Reading an antibody interface, one round of edits at a time

The target is the secretion system C-terminal sorting domain-containing protein from Cesiribacter andamanensis, possibly one domain of it: MSVFPNPADGELNIEIDETTLKVKDGLLAGFEIHLYNNSNELVYSKKEVRNKLTIPVKQLPNGIYHLHFLHPTGSQVRHVIIQH

The binder is an antibody Fv, a heavy-chain and a light-chain variable domain, and it started as: VH: QVQLVQSGAEVKKPGASVKVSCKASGYTFDDYIISWVRQAPGQGIEWMGWIDPEEGFRNYAQKVQGRVTMTTDRSTSTAYMDLRSLRSDDTAVYYCARQLRFSFSSEYYDSFFDVWGQGTTVTVSS VL: DVVMTQSPLSLPVTLGQPASISCRSSQSLLDVDGDNLLNWFQQRPGQSPRRLIYKASNRASGVPDRFSGSGSGTDFTLKISRVEAEDVGFYYCMQNFDRNYTFGGGTKVEIK

Structure prediction before any mutation:
């Protein structure tokens, strides 16, 4: 999973390898993105099936955030800096 | 027996705080998120937020953001909801309810609010 | 926020007759997996709410088969095929599609 730019200002882009999104029989499964602030409060969530997603972050305060990718094949975490 | 048991009724003045407890039994506390909702007299139901006891993640309703803190004590299997700067329109019955922690299975939505506490009446009056 | 609108607000019914409650959301509740993230709850007088329906049409464990849910996207219906005396109380729809969960205003079911 690629997350950019980091630091982010207006938007955060997420790109996932399509092979990561395929389940055992080659079907694409949905995944969920959760964005938490440094106090572990959820500030954004979205369920998606496409390998690319854009998160609007312009209204989020500056700081360190935890981006969680949640999928049947496993989860990934990225630390993201939001700086305006 | 899966059970959520809440603390007793509270009477508060405007500007005070209230902390309601929700003790879980009969299941693995760390496997479930605890949500809090409230119901003003003669009114509908309003969701206030949830807390994940395993990771400490929180999700608060926008209407109470900044006035609420949700916590857990995993050693006693107890969730807490602390509401500050109380107003008369915070008078309500407060409920806890459980939901499965987010997982990779479709069962996350299948167990949503399957067990509720008995409710805690909070009265805010001068 | 997702606004949930229920109708009617009050539903007087005759015992043994069908009842129907409508719920409309301000946006689609259909997720990418094809599930409608809409729930129905019953609250009998003096009791905590009880879940009846999840994912728009699935009955929760222990719920009688006279209760059924239907609908997709923005329009949803709870039906009671034959109302019994124990069905008196309030009924609420609720969406868990958005991270800020919201309930409908409720429908009071009473025997006329």
């Amino acid at each position: 999973m690629s997350v950019f730019p980091n630091p982010a200002d207006g938007e955060l882009n997420i790109e996932i390898d399509e092979t990561t999104l395929k389940v055992k029989d080659g079907l694409l499964a949905g995944f969920e993105i959760h964005l938490y602030n440094n106090s572990n409060e959820l500030v954004y969530s979205k369920k998606e099936v496409r390998n690319k997603l854009t998160i609007p972050v312009k209204q989020l305060p500056n700081g360190i955030y935890h981006l969680h990718f949640l999928h049947p094949t496993g989860s990934q975490v990225r630390h993201v800096i939001i700086q305006h | 027996q899966v059970q959520l048991v809440q603390s007793g009724a509270e009477v508060k003045k405007p500007g005070a705080s209230v902390k309601v407890s929700c003790k879980a039994s009969g299941y693995t506390f760390d496997d479930y998120i605890i949500s809090w909702v409230r119901q003003a007299p003669g009114q509908g139901i309003e969701w206030m937020g949830w807390i994940d006891p395993e990771e400490g993640f929180r999700n608060y309703a926008q209407k109470v953001q900044g006035r609420v803190t949700m916590t857990t004590d995993r050693s006693t299997s107890t969730a807490y909801m602390d509401l500050r700067s109380l107003r008369s329109d915070d008078t309500a019955v407060y409920y806890c309810a459980r939901q499965l922690r987010f997982s990779f299975s479709s069962e996350y939505y299948d167990s949503f609010f399957d067990v509720w506490g008995q409710g805690t009446t909070v009265t805010v009056s001068s | 926020d997702v606004v949930m609108t229920q109708s009617p607000l009050s539903l007087p019914v005759t015992l043994g007759q069908p009842a129907s409650i409508s719920c409309r959301s301000s946006q689609s509740l259909l997720d990418v997996d094809g599930d409608n993230l809409l729930n129905w709850f019953q609250q009998r007088p003096g009791q905590s709410p009880r879940r009846l329906i999840y994912k728009a049409s699935n009955r929760a464990s222990g719920v009688p088969d006279r209760f059924s849910g239907s609908g997709s996207g923005t329009d949803f219906t709870l039906k009671i095929s034959r109302v019994e005396a124990e069905d008196v109380g309030f009924y609420y729809c609720m969406q868990n599609f958005d991270r800020n969960y919201t309930f409908g205003g409720g429908t009071k079911v009473e025997i006329k």

Residues are numbered sequentially along each chain shown. The starting design met a face of the target built from strands and the loops beside them. Heavy-chain Phe57 lay against target Tyr36, Asn40 and His68, while the backbone of heavy-chain Arg58 paired with that of target Asn40 and Leu42. In the third heavy-chain loop, Phe102 met target His34 and Phe104 met target Leu70, His71 and Pro72. On the light chain, Asp31 and Asp33 formed salt bridges with target Lys47, Val32 sat among target Lys47, Glu48 and Val49, and Arg99 hydrogen-bonded to the backbone of target Leu42. Every structure here, and every gain, loss or tie, was computed, not measured. Each round edited the best design so far, called the parent.

The first round edited the first light-chain loop. With light-chain p.Val32Asp, the binder may well have bound the target less avidly, so the parent stayed. Val32 had packed against target Lys47, Glu48 and Val49; Asp32 kept only a marginal contact with Lys47. Perhaps a small charged group could not replace the greasy contact with Val49.

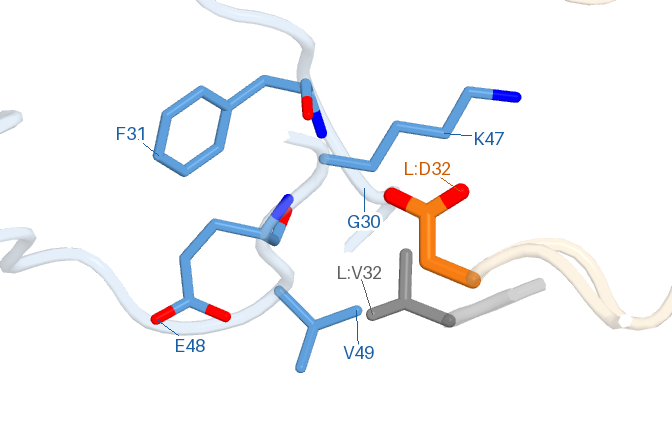
Light-chain p.Val32Asp near target Lys47, Glu48 and Val49, with the old side chain gray, the new one orange and the target's residues blue. Each close-up shows one of several predicted models, with close polar atoms joined by dashes; the discussion ignores those that don't recur across predictions.

Next came one edit on each chain. With heavy-chain p.Asn59Glu + light-chain p.Arg99Ala, the predicted hold of the binder on the target loosened greatly, and the parent was kept. Asn59 had packed on target Leu42, and Arg99 on target Leu42 and Val43. The model found no reliable placement for the variant, so its contacts cannot be read. A charged Glu59 may have suited greasy Leu42 poorly, but the two edits were not separated.

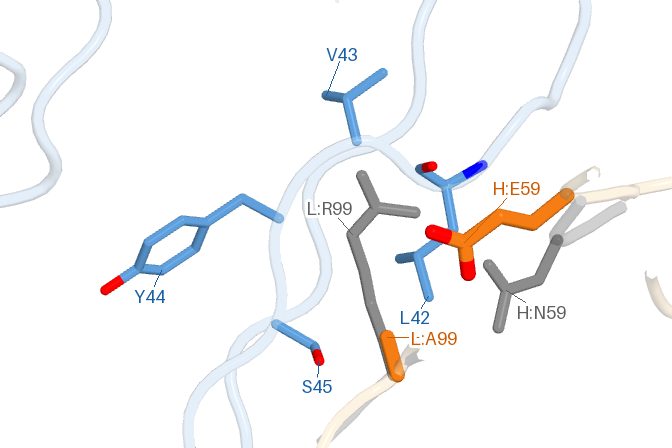
Light-chain p.Arg99Ala and heavy-chain p.Asn59Glu, laid onto the earlier design's pose, near target Leu42 and Val43.

Four positions changed in the following round. Flag on heavy-chain p.Arg58Val + heavy-chain p.Phe104Thr + light-chain p.Asp33Gln + light-chain p.Arg99Tyr: possible large affinity loss, with nothing carried forward. Again the modelled pose could not be trusted. One likely cost was charge, since neutral Gln33 could not keep Asp33's salt bridge with target Lys47. The share of each edit is unknown.

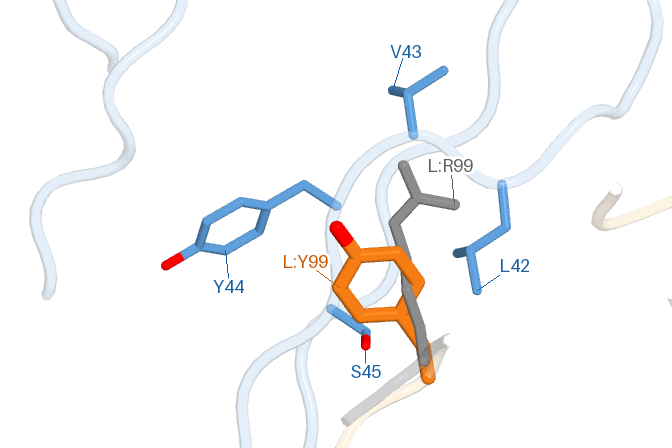
Light-chain p.Arg99Tyr, laid onto the earlier design's pose, near target Leu42 and Val43.

Another round edited the second and third heavy-chain loops. The binder with heavy-chain p.Phe57Glu + heavy-chain p.Arg58Phe + heavy-chain p.Phe102Ile + heavy-chain p.Phe104Leu was predicted to underperform the parent by a wide margin, and the parent stood. No dependable pose emerged. Glu57 put a charge where an aromatic ring had lain against target Tyr36 and His68, which may have hurt, though three other edits came with it.

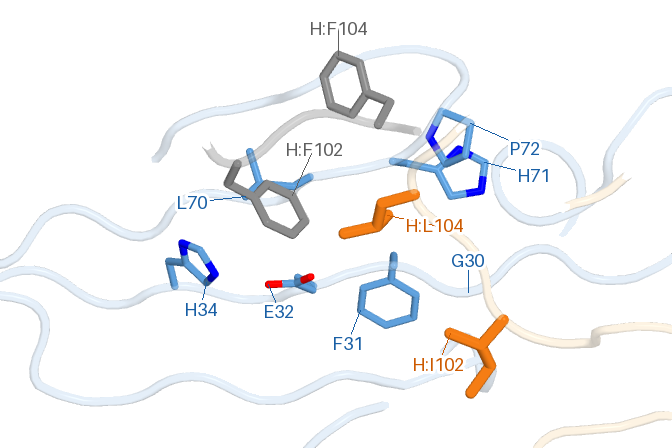
Heavy-chain p.Phe104Leu and p.Phe102Ile near target His34, Leu70, His71 and Pro72.

The next round returned to the first light-chain loop, at a residue with no steady target contact. With light-chain p.Leu37Glu, the binder may well have bound the target far more avidly, and Glu37 was carried into the new parent. Glu37 made no steady contact either. Elsewhere, heavy-chain Phe57 gained target His66 and light-chain Val32 gained target Gly30, while heavy-chain Tyr60 and Gln65 lost target Glu41. These small exchanges hardly explain so large a gain; a negative charge in the loop facing target Lys47 may have helped from a distance.

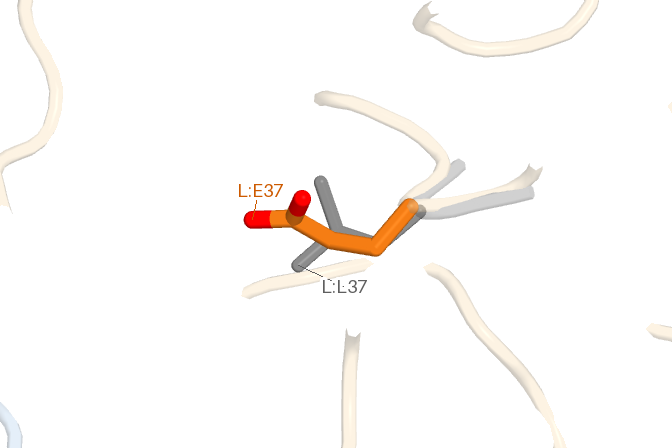
Light-chain p.Leu37Glu, with the old binder laid onto the new pose and no target residue close enough to be drawn.

A second residue without steady contact followed, this time in the third heavy-chain loop. With heavy-chain p.Ser106Glu, the predicted hold of the binder on the target was about unchanged, and the parent kept Ser106. Neither side chain reached the target steadily, which fits the tie.

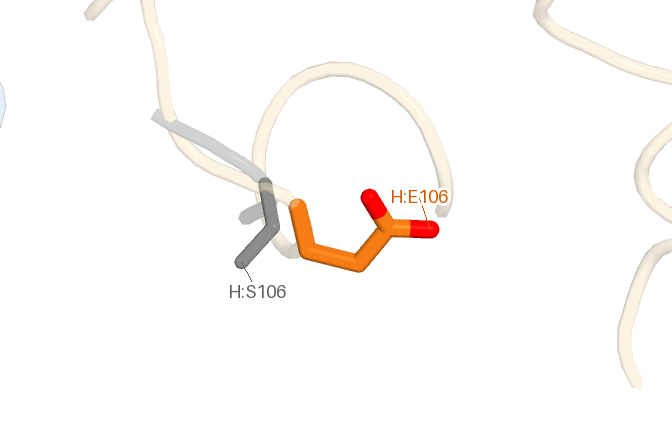
Heavy-chain p.Ser106Glu, with the old binder laid onto the new pose and no target residue close enough to be drawn.

Two tyrosines then entered the heavy chain. Flag on heavy-chain p.Ile33Tyr + heavy-chain p.Phe102Tyr: possible affinity gain, and both joined the new parent. Ile33, in the first loop, had made no steady contact; Tyr33 hydrogen-bonded to target His34. Phe102 had packed on His34; Tyr102 packed on target Gly30, Leu70, His71 and Pro72 and hydrogen-bonded to Gly30's backbone. The pose shifted, and Phe104 gave up target Leu70 and His71. Rings that also carry a polar group may suit this mixed surface, but the edits were never split.

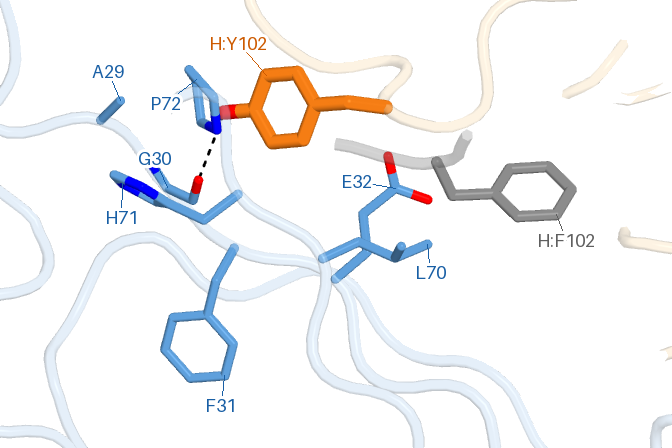
Heavy-chain p.Phe102Tyr, with the old binder laid onto the new pose, near target Gly30, Leu70, His71 and Pro72.

The next round tested Tyr33 again, along with a third-loop tyrosine. The binder with heavy-chain p.Tyr33His + heavy-chain p.Tyr109Lys was predicted to underperform the parent, which was retained. His33 lost the hydrogen bond to target His34, and Lys109 lost Tyr109's packing on target Pro72. Light-chain Asp33 regained its salt bridge with target Lys47, evidently without making up the difference. Losing two aromatic side chains that touched the target is a plausible cause.

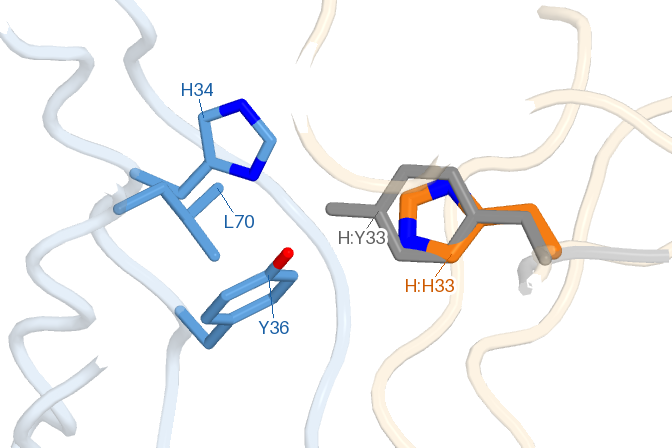
Heavy-chain p.Tyr33His near target His34, Tyr36 and Leu70.

A wider set followed. With heavy-chain p.Asn59Ser + heavy-chain p.Tyr102Trp + heavy-chain p.Tyr109Leu + light-chain p.Asp33Asn, the binder may well have bound the target far less avidly, and none was kept. Ser59 still packed on target Leu42, and Asn33 gained a hydrogen bond to target Gly30's backbone. Trp102, however, kept only target Leu70 and Pro72, and Leu109 lost Pro72. The bulkier Trp102 may have fitted less well, but four edits moved together.

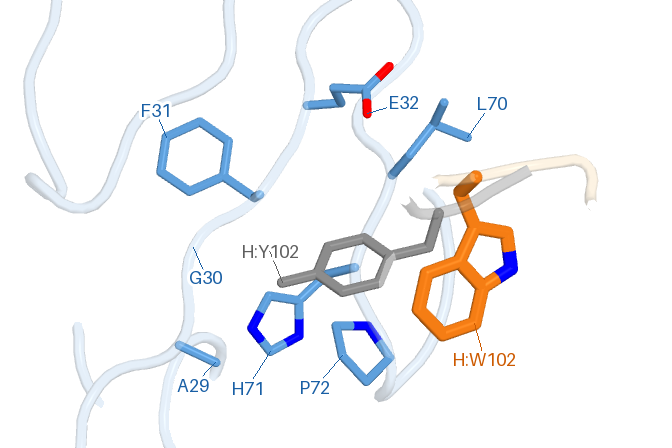
Heavy-chain p.Tyr102Trp near target Gly30, Leu70, His71 and Pro72.

The following round went back to Phe57, in the second heavy-chain loop. With heavy-chain p.Phe57Leu + heavy-chain p.Tyr108Ile, the predicted hold of the binder on the target loosened greatly, and the parent remained. Phe57 had by then spanned target Tyr36, Asn40, His66, His68 and Val77; Leu57 kept only Tyr36 and Asn40. Tyr108 had made just a marginal contact with target Val23. The loss of a broad aromatic ring at 57 is the likelier cause, though not an isolated one.

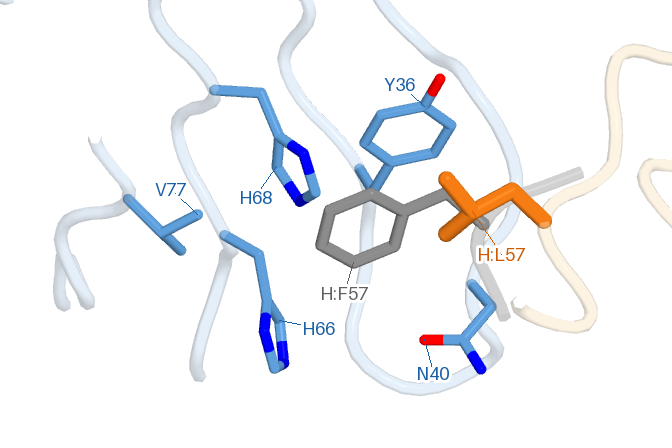
Heavy-chain p.Phe57Leu near target Tyr36, His66, His68 and Val77.

Arg58 and Tyr102 changed next. Flag on heavy-chain p.Arg58Lys + heavy-chain p.Tyr102Ser: possible affinity loss, so the parent was left alone. Lys58 kept the backbone pairing with target Asn40 and Leu42 and added packing on target Glu41. Ser102 hydrogen-bonded to target Glu32 but lost target Gly30, Leu70, His71 and Pro72. Ser102 was probably too small to cover that patch, though the edits were not tested apart.

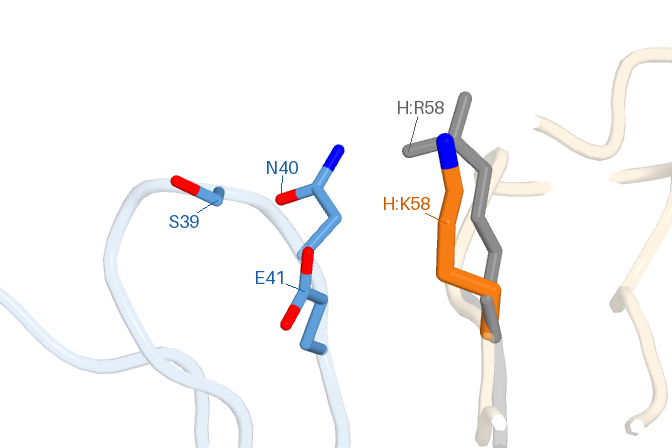
Heavy-chain p.Arg58Lys near target Ser39, Asn40 and Glu41.

Two third-loop aromatics were then edited. The binder with heavy-chain p.Tyr102His + heavy-chain p.Phe104Tyr was predicted to underperform the parent by a wide margin, and neither edit was kept. His102 touched only target Leu70. Phe104 had packed on target Gly30, Phe31, Glu32, Lys47 and Glu48; Tyr104 gained His71 and Pro72 but gave up Lys47 and Glu48. Heavy-chain Trp50 also lost target His34. The smaller ring at 102 may have left the patch thinly covered.

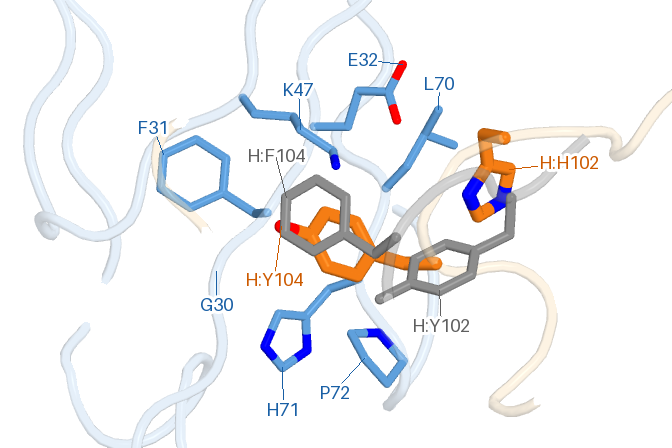
Heavy-chain p.Phe104Tyr and p.Tyr102His, with the old binder laid onto the new pose, near target Gly30, Glu32, Lys47 and Leu70.

Four scattered positions came next. With heavy-chain p.Asp52Pro + heavy-chain p.Arg58Thr + heavy-chain p.Tyr109Ser + light-chain p.Arg99Leu, the binder may well have bound the target far less avidly, and the parent held its place. The model did not settle on a believable pose. Ser109 was probably too small to replace Tyr109's packing on target Pro72, but the loss cannot be divided among the edits.

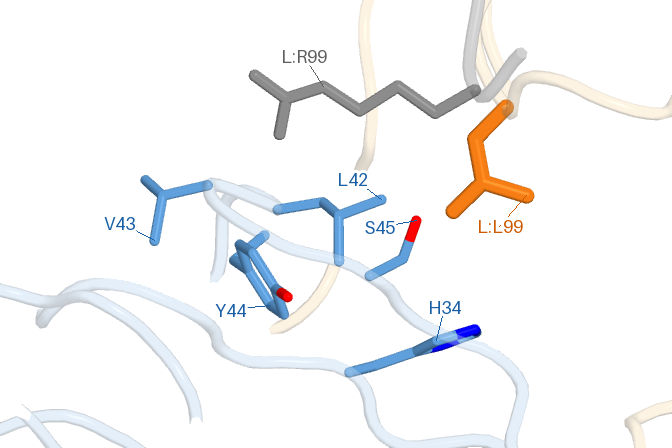
Light-chain p.Arg99Leu, laid onto the earlier design's pose, near target Leu42 and Val43.

Another four-part round covered both chains. With heavy-chain p.Glu55Phe + heavy-chain p.Tyr102Phe + heavy-chain p.Phe104Ser + light-chain p.Asp33Phe, the predicted hold of the binder on the target tightened, and all four became part of the new parent. Phe55 kept target Val77 and added His68. Phe102 gave up the Gly30 hydrogen bond but gained target Phe31 and Glu32. Ser104 hardly met the target, while light-chain Phe33 packed on target Gly30, Phe31, Lys47 and Val49. New aromatic surface at 55 and 33 may have outweighed the loss at 104.

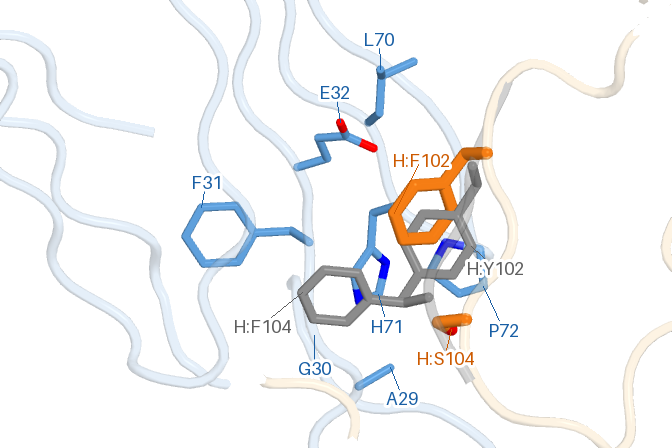
Heavy-chain p.Tyr102Phe and p.Phe104Ser near target Phe31, Leu70, His71 and Pro72.

The new Phe102 was then edited alone. Flag on heavy-chain p.Phe102Lys: possible no-op for affinity, with Phe102 kept in the parent. Lys102 lost nearly all of the packing, leaving only slight contact with target His71 and Pro72. The contacts do not explain the tie.

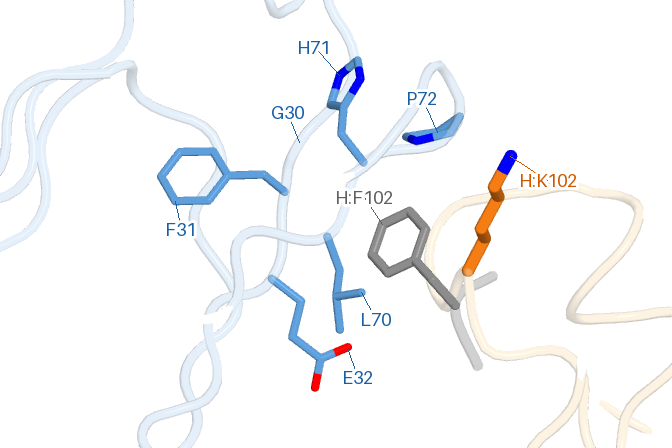
Heavy-chain p.Phe102Lys near target Phe31, Leu70, His71 and Pro72.

Arg99, in the third light-chain loop, was edited alone too. The binder with light-chain p.Arg99Pro was predicted to match the parent closely, and Arg99 stayed. Pro99 lost the hydrogen bonds to the backbone of target Leu42 and Val43 but still packed on Leu42, which may have been enough.

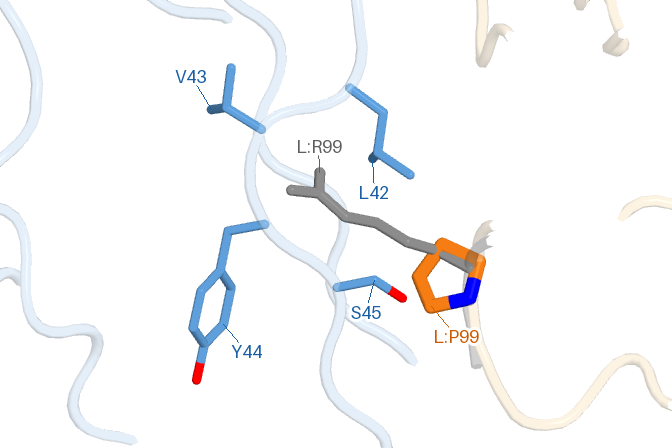
Light-chain p.Arg99Pro near target Leu42 and Val43.

One more round changed four positions. With heavy-chain p.Phe55Tyr + heavy-chain p.Gly56Leu + heavy-chain p.Arg58Ile + light-chain p.Phe33Lys, the binder may well have bound the target far less avidly, and the parent was unchanged. Tyr55 kept its packing and added a hydrogen bond to target Ser75, and Ile58 kept its backbone pairing. Lys33 retained only target Val49. A positive charge near target Lys47 may have been unfavorable, though the edit was not isolated.

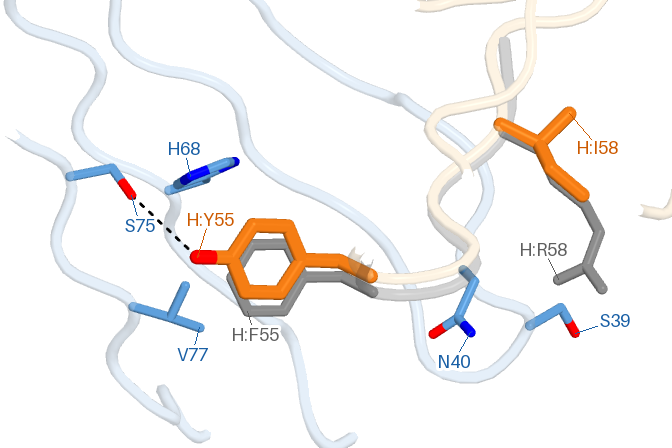
Heavy-chain p.Arg58Ile and p.Phe55Tyr near target Asn40, His68, Ser75 and Val77.

The overall best was therefore the parent from the round that brought in light-chain Phe33. Against the start it carried heavy-chain p.Ile33Tyr + p.Glu55Phe + p.Phe104Ser and light-chain p.Asp33Phe + p.Leu37Glu; heavy-chain 102 was Phe again. It was predicted to bind far more strongly than the starting design: VH: QVQLVQSGAEVKKPGASVKVSCKASGYTFDDYYISWVRQAPGQGIEWMGWIDPEFGFRNYAQKVQGRVTMTTDRSTSTAYMDLRSLRSDDTAVYYCARQLRFSSSSEYYDSFFDVWGQGTTVTVSS VL: DVVMTQSPLSLPVTLGQPASISCRSSQSLLDVFGDNELNWFQQRPGQSPRRLIYKASNRASGVPDRFSGSGSGTDFTLKISRVEAEDVGFYYCMQNFDRNYTFGGGTKVEIK

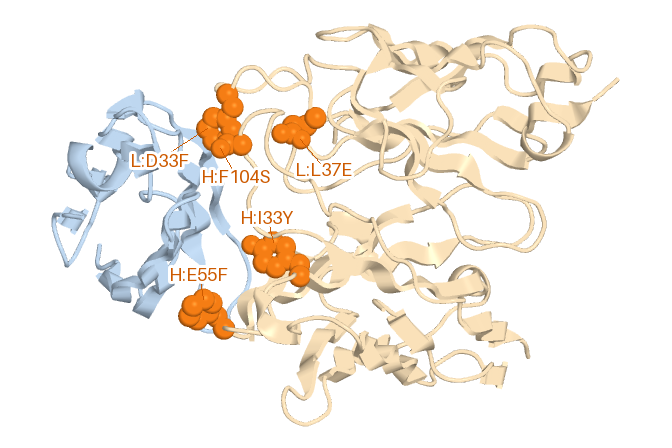
The whole final complex, with the target pale blue, the binder pale orange and the side chains that differ from the start shown as orange spheres.

What do the predictions favor against this target? The first need is broad aromatic packing from the second heavy-chain loop: Phe57 across target Tyr36, His66, His68 and Val77, with Phe55 beside it. Both replacements of Phe57, Glu and Leu, came in losing sets. The second is a light-chain loop suited to target Lys47: acidic Asp31 and Glu37, both in modelled salt bridges with it in the final design, greasy Val32, and Phe33 nearby. Glu37 has the clearest support, having been tested alone. An acid is not welcome everywhere, since Asp32 was predicted to weaken binding.

Tyrosine at heavy-chain 33 looks useful for target His34, though it was always tested with partners. At heavy-chain 102, Phe and Tyr appeared in gains and Ile, Trp, Ser and His in losing sets, yet Lys alone tied with Phe, so the need there is unsettled. Arg58 contributes backbone pairing that Lys and Ile preserved, and its side chain's role remains unclear. Arg99 tolerated Pro, so its hydrogen bonds seem dispensable. The predictions advise against shrinking or charging position 57, placing a charge at light-chain 32, and, less certainly, adding a positive charge at light-chain 33.